# Changing a minibinder against a Monomastix homing endonuclease

The target is a LAGLIDADG domain-containing homing endonuclease protein from an unclassified Monomastix.

Target sequence: MSISEQWITGFTDGEGTFHIGISKNSKTKLGYQVLLEFVITQHKRDEQLLNKIKNYFEVGVVRHSNSRGNILCYRVRSQKHLREVIIPFFEKNLLHTQKKFDFQKFKQVFSLIENGEHLTFEGLEKIRAIRNQLHEFNVE

Starting binder: MSPYEELYDNVDAHPPPEETAKELAKKYAKLAGVEDPEIVYDAINKVIYEIGDVEDAEEFERLFKEYVRSN

The predicted pose of the binder on its target:
């Protein structure tokens, strides 16, 4: 049985994460890198499901999570793959939970990165504010 | 296990482990005979974070070597 667009969208509402990461990296101009990832986590017994999602999108990887030995993740980190596959998918297939707001933040930050704004202090602070300001809507 | 496999397994993580990448860059530069470990650290950042979505150690090795050769 093939996985449908509606199924992936509903599963993402439940298990998906649009991650906006800001971490130290001495190779960047400002000493901080912005890392965007689309992530779905599952127990390793459901690895086949993650592989089906990967096969549907044809991008991304399935890897062990660092937090626990029994948790796998499907993730997409490449700017090219986010731009060409992940972002367009969720623009067409609308999320229904609080994750729709996370996706909107994710897109806004992605656009700033594509314009090079993360390479300036002002742009990095704007990205930080977007992550932090809307974080209160997503905190449970 | 090959050095590329070890490097890939340790640097392709969420969240990214900067200190581990720096330590491995120093180690790998010495093993590969590269004079400046910063070239190795740059390659890790390029392949793992900028290119991203590297499926396995073989693809990592290919992309890594391409970067190092160009710098």
């Amino acid at each position: 049985m093939s996985i449908s667009e509606q199924w992936i969208t509903g599963f993402t509402d439940g298990e998906g994460t649009f991650h906006i990461g800001i971490s130290k990296n001495s190779k960047t101009k400002l000493g901080y890198q912005v890392l965007l990832e689309f992530v779905i986590t599952q127990h390793k017994r459901d690895e086949q499901l993650l592989n089906k999602i990967k096969n549907y999108f044809e991008v991304g990887v399935v890897r062990h999570s660092n937090s626990r030995g029994n948790i796998l993740c499907y993730r997409v980190r490449s700017q090219k793959h986010l731009r060409e596959v992940i972002i367009p998918f969720f623009e067409k297939n609308l999320l229904h939970t609080q994750k729709k707001f996370d996706f909107q933040k994710f897109k806004q930050v992605f656009s700033l990165i594509e314009n090079g704004e993360h390479l300036t202090f002002e742009g990095l602070e704007k990205i930080r504010a977007i992550r932090n300001q809307l974080h209160e809507f997503n905190v449970e | 296990m090959s050095p590329y496999e070890e490097l890939y397994d340790n640097v392709d993580a969420h969240p990214p482990p900067e200190e581990t990448a720096k330590e491995l860059a120093k180690k790998y530069a010495k093993l590969a005979g590269v004079e400046d470990p910063e070239i190795v650290y740059d390659a890790i950042n390029k392949v793992i974070y900028e290119i991203g979505d590297v499926e396995d150690a073989e693809e990592f090795e290919r992309l890594f070597k391409e970067y190092v050769r160009s710098n």

The structures and effects described here all came from comparing computer predictions, and none was measured.

1. The first mutant was N45→S. Predicted affinity for the target worsened sharply. In the starting design, our first template, N45 reached from the binder's helix 3 to hydrogen-bond with target N25. Serine is shorter and may not span that gap, though the mutant gave no reliable complex to inspect.

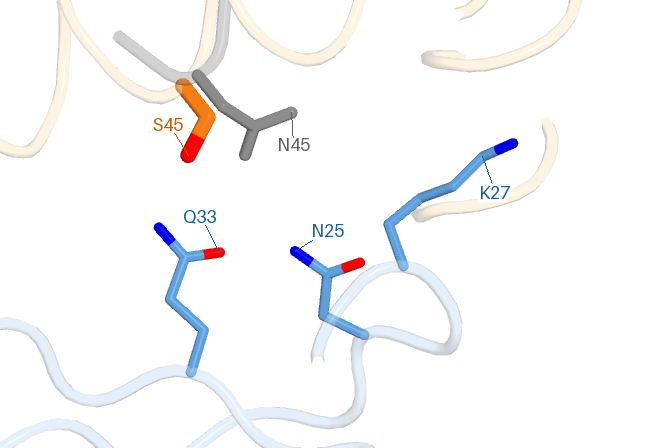
N45→S near target N25, K27 and Q33, with the old side chain in gray, the new one in orange and target residues in blue. Throughout, dashed lines are the polar contacts of just the one model drawn; the text follows the consensus of the predictions, so the two can differ.

2. Under A13→T/E50→K, the predicted interface became much weaker. The binder's loop residue A13 had made a backbone hydrogen bond to target R77, while E50 on helix 3 had no consistent partner. The mutant could not be placed with confidence. Crowding of the loop, or extra positive charge against an arginine-rich site, could have been responsible.

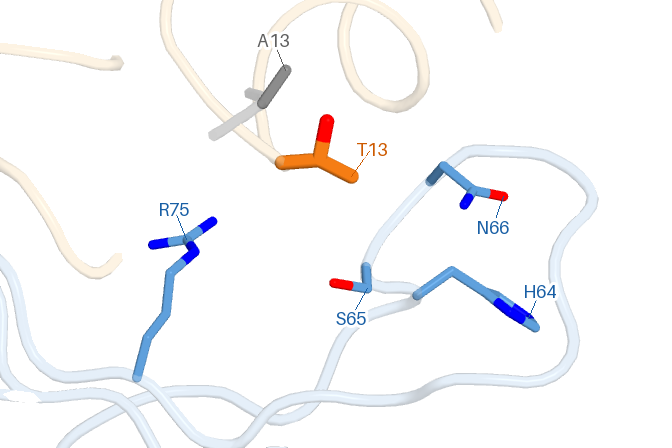
A13→T beside target H64, S65, N66 and R75.

3. The affinity of Y49→I/D53→N was estimated to be far below the template's, with no dependable binding mode. Binder Y49, on helix 3, had rested against target L35. Binder D53, in the following loop, had nestled among target G60, V76, R77, S78 and H81, hydrogen-bonding to H81 and the backbone of R77 and S78. The ring and the charge went together, so either loss might have mattered.

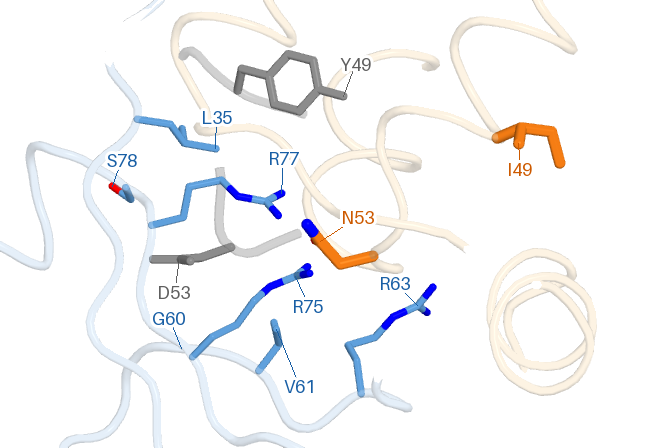
Y49→I/D53→N laid onto the template's pose, near target L35, R77 and S78.

4. Against the target, E55→T was predicted to perform on par with the template, which was kept. The binder's loop glutamate had formed a salt bridge with target K54 and leaned on V61, whereas threonine only grazed target V61 and R63. That salt bridge was apparently dispensable.

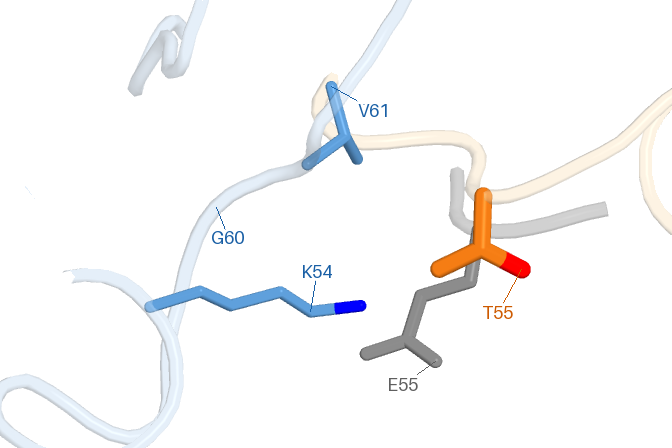
E55→T with target K54, G60 and V61.

5. Next came A13→L/E55→M. Predicted affinity fell. Binder L13 lay against target R63 and S67 in place of alanine's backbone bond to R77, and M55 just brushed target K54 and V61. Since threonine had been tolerated at 55, leucine was the likelier culprit, though it was not tested alone.

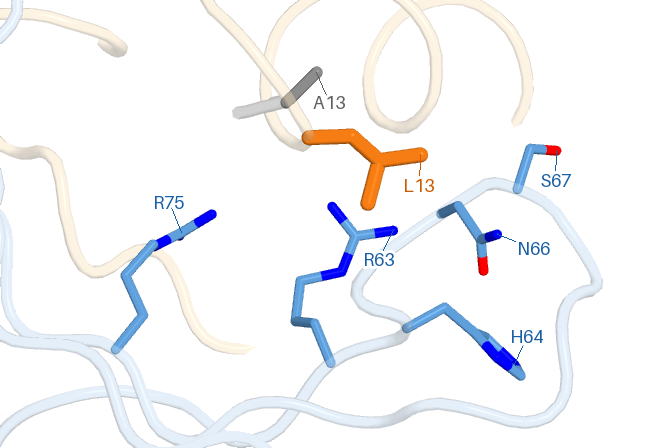
A13→L among target R63, H64, N66, S67 and R75.

6. With Y8→R, the modelled interface weakened. The helix 1 tyrosine had packed against target R63, but arginine found no lasting contact, perhaps because like charges repel. Binder V54 and E55 gained backbone bonds to R63, while three links disappeared: binder D9's salt bridge to R63, Y41's hydrogen bond to target N25 and I48's backbone bond to target R77.

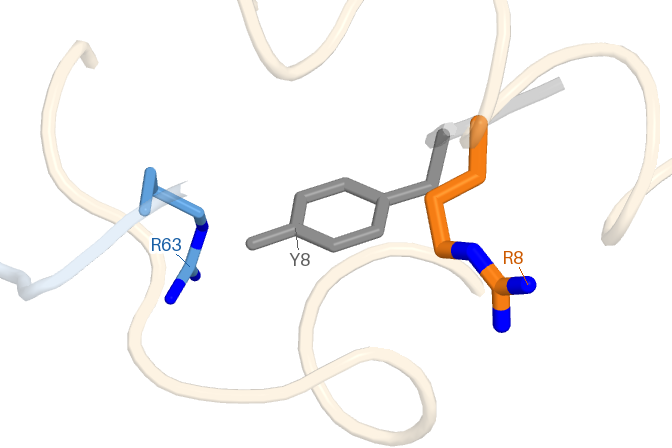
Y8→R next to target R63.

7. D53→S/E55→R had a lower estimated affinity than the template. The binder settled into a different pose, with S53 skimming target Q79 and R83 and R55 lying against target K80. The hydrogen bonds of binder D53 and the salt bridge of E55 were gone. Removing two acids and adding a base probably made this loop a poor match for a positive surface.

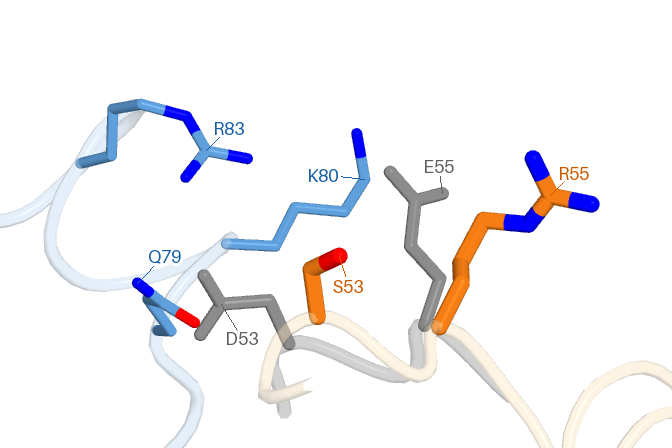
D53→S/E55→R with target Q79, K80 and R83, the old binder laid onto the new pose.

8. E18→Q/Y41→F did about as well as the template in the prediction and was not carried forward. On helix 2, Q18 kept the hydrogen bond to the backbone of target S26 and added another to that serine. On helix 3, F41 lost tyrosine's hydrogen bond to target N25 but packed against N25 and K27. Binder Y49 also picked up target R77. The hydroxyl at 41 seemed expendable, unless these gains masked its loss.

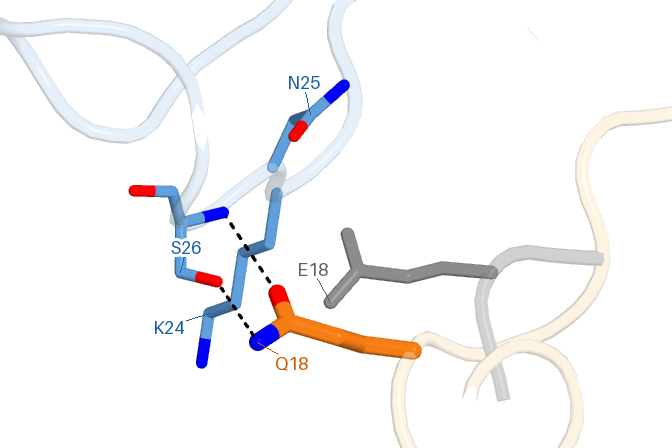
E18→Q beside target K24, N25 and S26.

9. We then came to V54→E/E55→Y. Predicted affinity dropped steeply, and no trustworthy complex emerged. Binder V54 had only lightly touched target V61, and E55's salt bridge had already looked optional, so the old contacts explained little. The new charge or the bulky ring may have disturbed the loop carrying D53.

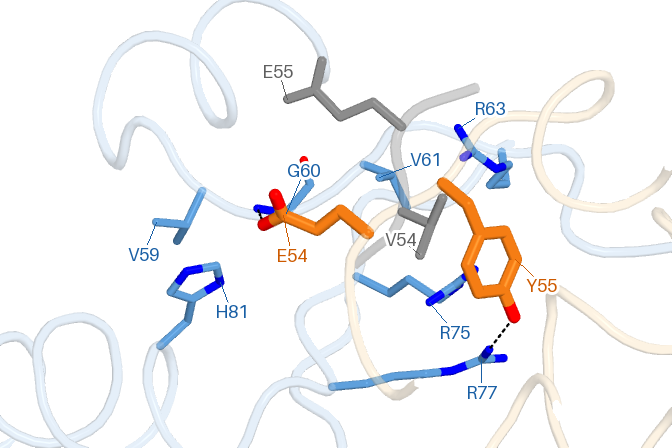
V54→E/E55→Y near target G60, V61, R63 and H81.

10. Under E38→D, the predicted interface became stronger, and this mutant became the template. Both acids formed a salt bridge from helix 3 to target K27, so the contacts did not explain the gain. Aspartate is one carbon shorter and may give up less flexibility when it pairs with the lysine.

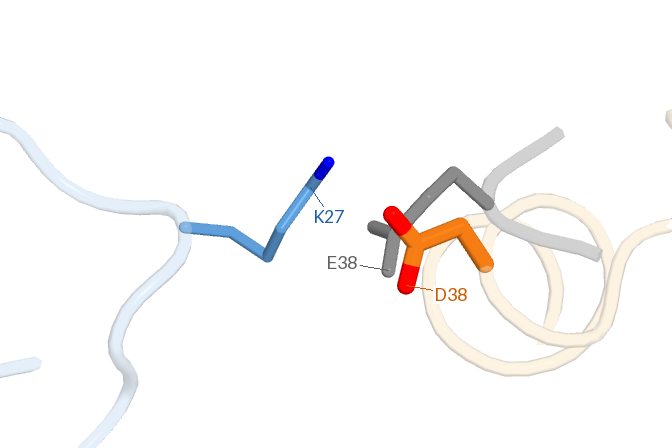
E38→D with target K27.

11. The estimated affinity of A13→I/H14→P was below that of the new template. Binder I13 packed against target R63, H64 and N66 instead of bonding to R77, and P14 lost histidine's faint touch on R77. Binder P15 also left target L35, and I48 lost its backbone bond to R77, suggesting that the loop had shifted.

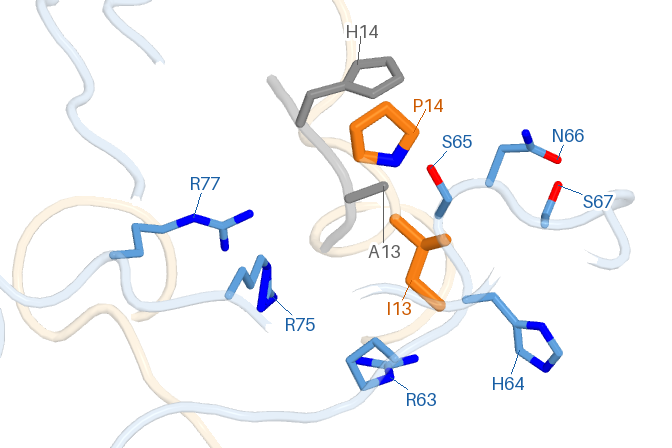
A13→I/H14→P near target R63, H64, N66 and R77.

12. D42→F/G52→P was predicted to perform far worse than the template, and its placement was uncertain. Phenylalanine could not replace the salt bridge from helix 3's D42 to target K27. Binder G52 had only grazed target R77 and S78, but a rigid proline there could have distorted the turn into D53. The two effects could not be separated.

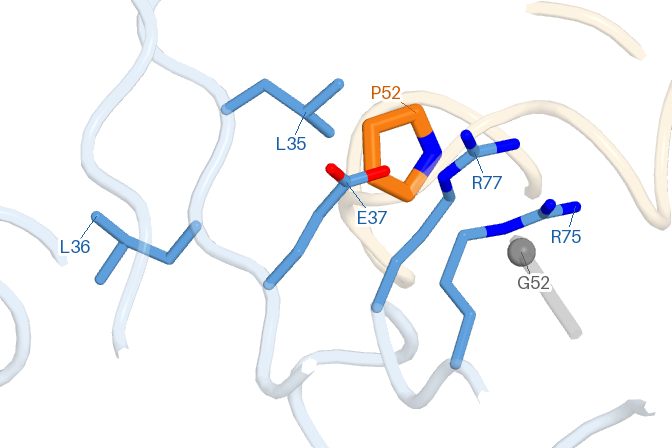
G52→P laid onto the template's pose, near target L35, E37, R75 and R77.

13. A13→I was then tried alone. Predicted affinity declined. Isoleucine made only glancing contact with target H64 and R77, without alanine's backbone bond. Binder H14 gained contacts with target H19 and E37, and binder E18 with target K24. However, binder Y8 and D12 lost hydrogen bonds to target R63 and R77 respectively, and P15 came off target L35. One larger side chain was evidently enough to rearrange the loop.

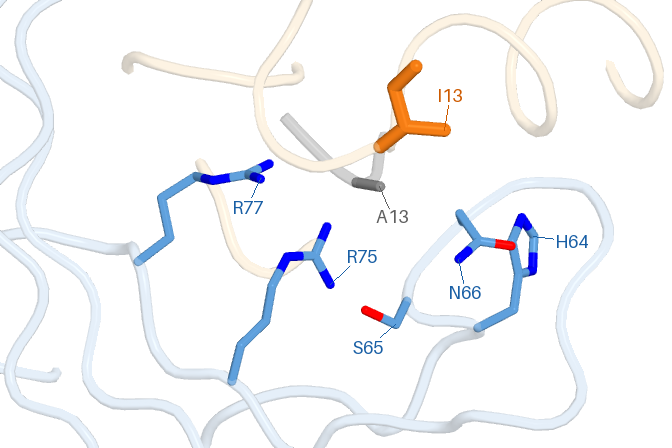
A13→I beside target H64, S65, N66, R75 and R77.

14. With D12→S/D53→R, the modelled interface became far weaker, leaving no credible pose. The binder's loop residue D12 had formed salt bridges with target R63, R75 and R77, which serine cannot do. Arginine at 53 put a long, positive side chain where a short acid had bonded to the target's backbone and H81. Either change could have been costly.

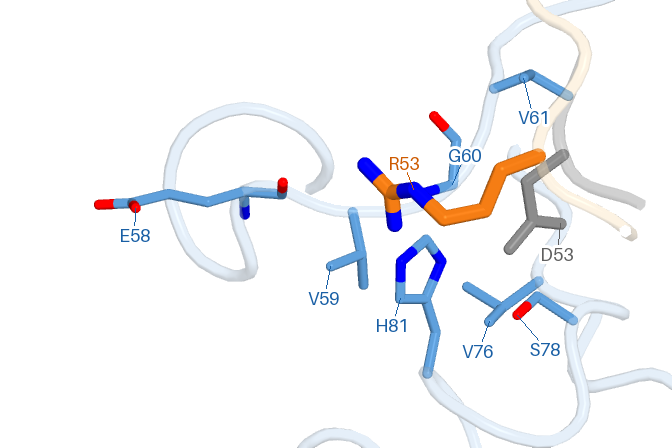
D53→R laid onto the template's pose, near target G60, V76, S78 and H81.

15. For Y41→Q, affinity was estimated to be much lower than the template's, and the binder had no well-defined position. Glutamine can still hydrogen-bond, but lacks the ring that lay against target K27. Together with the tolerated phenylalanine in mutant 8, this suggested that the ring mattered more than the bond to target N25.

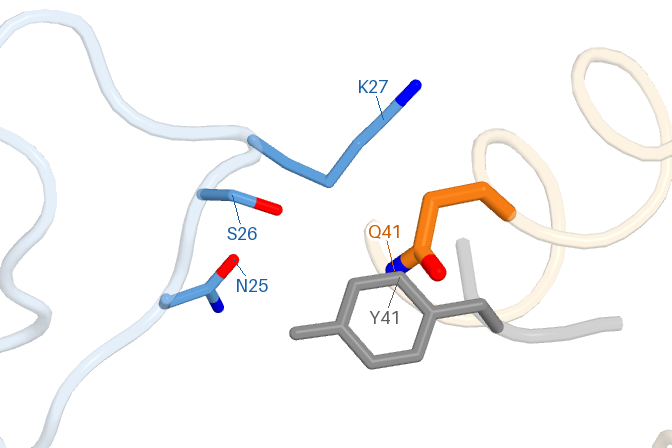
Y41→Q laid onto the template's pose, with target N25, S26 and K27.

16. Against the target, A13→N/D38→E was predicted to fare worse than the template. Binder N13 kept the backbone bond to target R77, and E38 still paired with target K27, so the contacts offered no explanation. Undoing mutant 10's gain may have been enough, which left asparagine's own effect unclear.

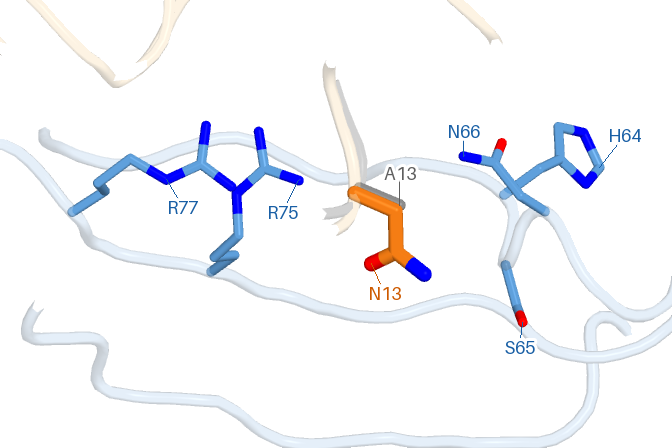
A13→N near target H64, S65, N66, R75 and R77.

17. Y41→W/D53→M followed. Predicted affinity fell a long way, without a convincing complex. Tryptophan kept a ring at binder position 41 but may have been too large beside target N25 and K27. Methionine could not reproduce aspartate's side-chain hydrogen bonds around target R77, S78 and H81. Neither could be blamed alone.

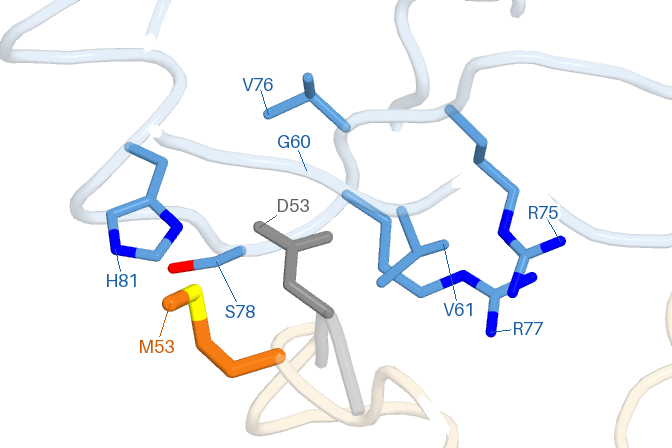
D53→M laid onto the template's pose, among target V76, R77, S78 and H81.

18. Under D12→N, the predicted interface grew weaker. Asparagine kept the backbone bonds to target R75 and R77 and made another hydrogen bond to R75, but the salt bridges were lost. Binder Y8 also lost its bond to target R63, while E18 gained contact with target K24. Because the two side chains are nearly the same shape, this pointed to the charge.

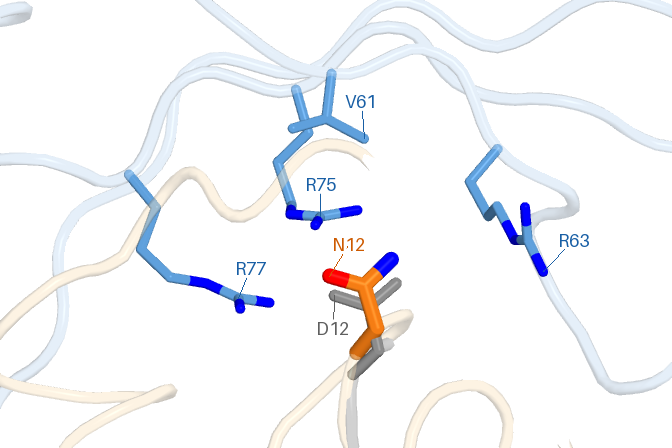
D12→N with target V61, R63, R75 and R77.

19. The estimated affinity of A32→L/Y67→F was higher than the template's, and both changes were kept. Neither position, on the binder's helices 2 and 4, made steady contact with the target before or after. The more hydrophobic side chains may have firmed up the binder's own fold, but the contacts could not show this or say which change helped.

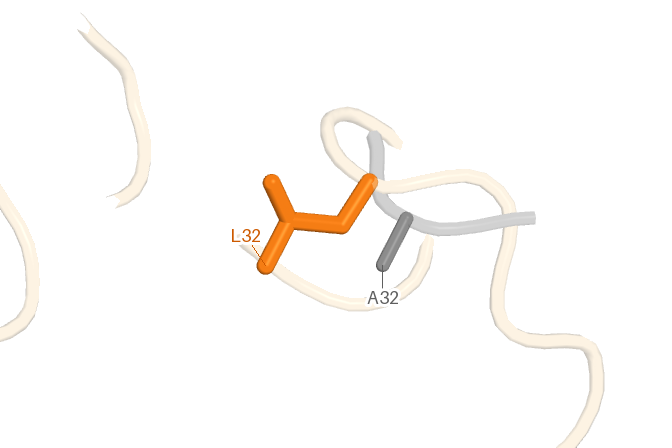
A32→L, with no target residue close enough to be drawn.

The best design was mutant 19, carrying A32→L/E38→D/Y67→F. Its interface was modelled with confidence, and its predicted binding was far better than the starting design's.

Final binder: MSPYEELYDNVDAHPPPEETAKELAKKYAKLLGVEDPDIVYDAINKVIYEIGDVEDAEEFERLFKEFVRSN

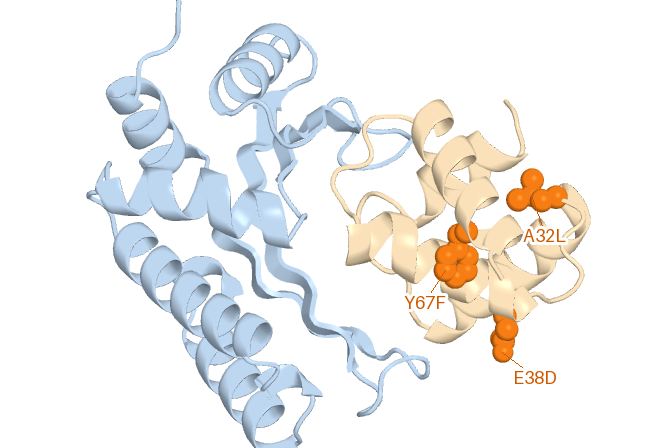
The final complex, with the target in pale blue, the binder in pale orange and the side chains that differ from the start as orange spheres.

So what does this target want? The predictions favor acids facing its basic residues. At the target's R63, R75 and R77 cluster, that means aspartate at binder position 12, supported by D9 and the Y8 ring on R63, with backbone bonds to R77 from A13 and I48. At the target's N25–K27 loop, they favor aspartates at binder 38 and 42, a tyrosine or possibly phenylalanine ring at 41, asparagine at 45 and a hydrogen-bonding side chain at 18. Between these patches, binder P15 and Y49 cover target L35.

Binder D53, tucked against target R77, S78 and H81, also looks worth keeping: every mutant that replaced it did worse in the predictions, although each carried a second change. Position 55 can do without its salt bridge. The predictions argue against bulk at 13, neutralizing 12, shortening 45, removing the ring at 41 and placing arginine at 8. They also suggest caution with new prolines or positive charges in the binding loops, and some attention to positions that never touch the target, as with L32 and F67 together.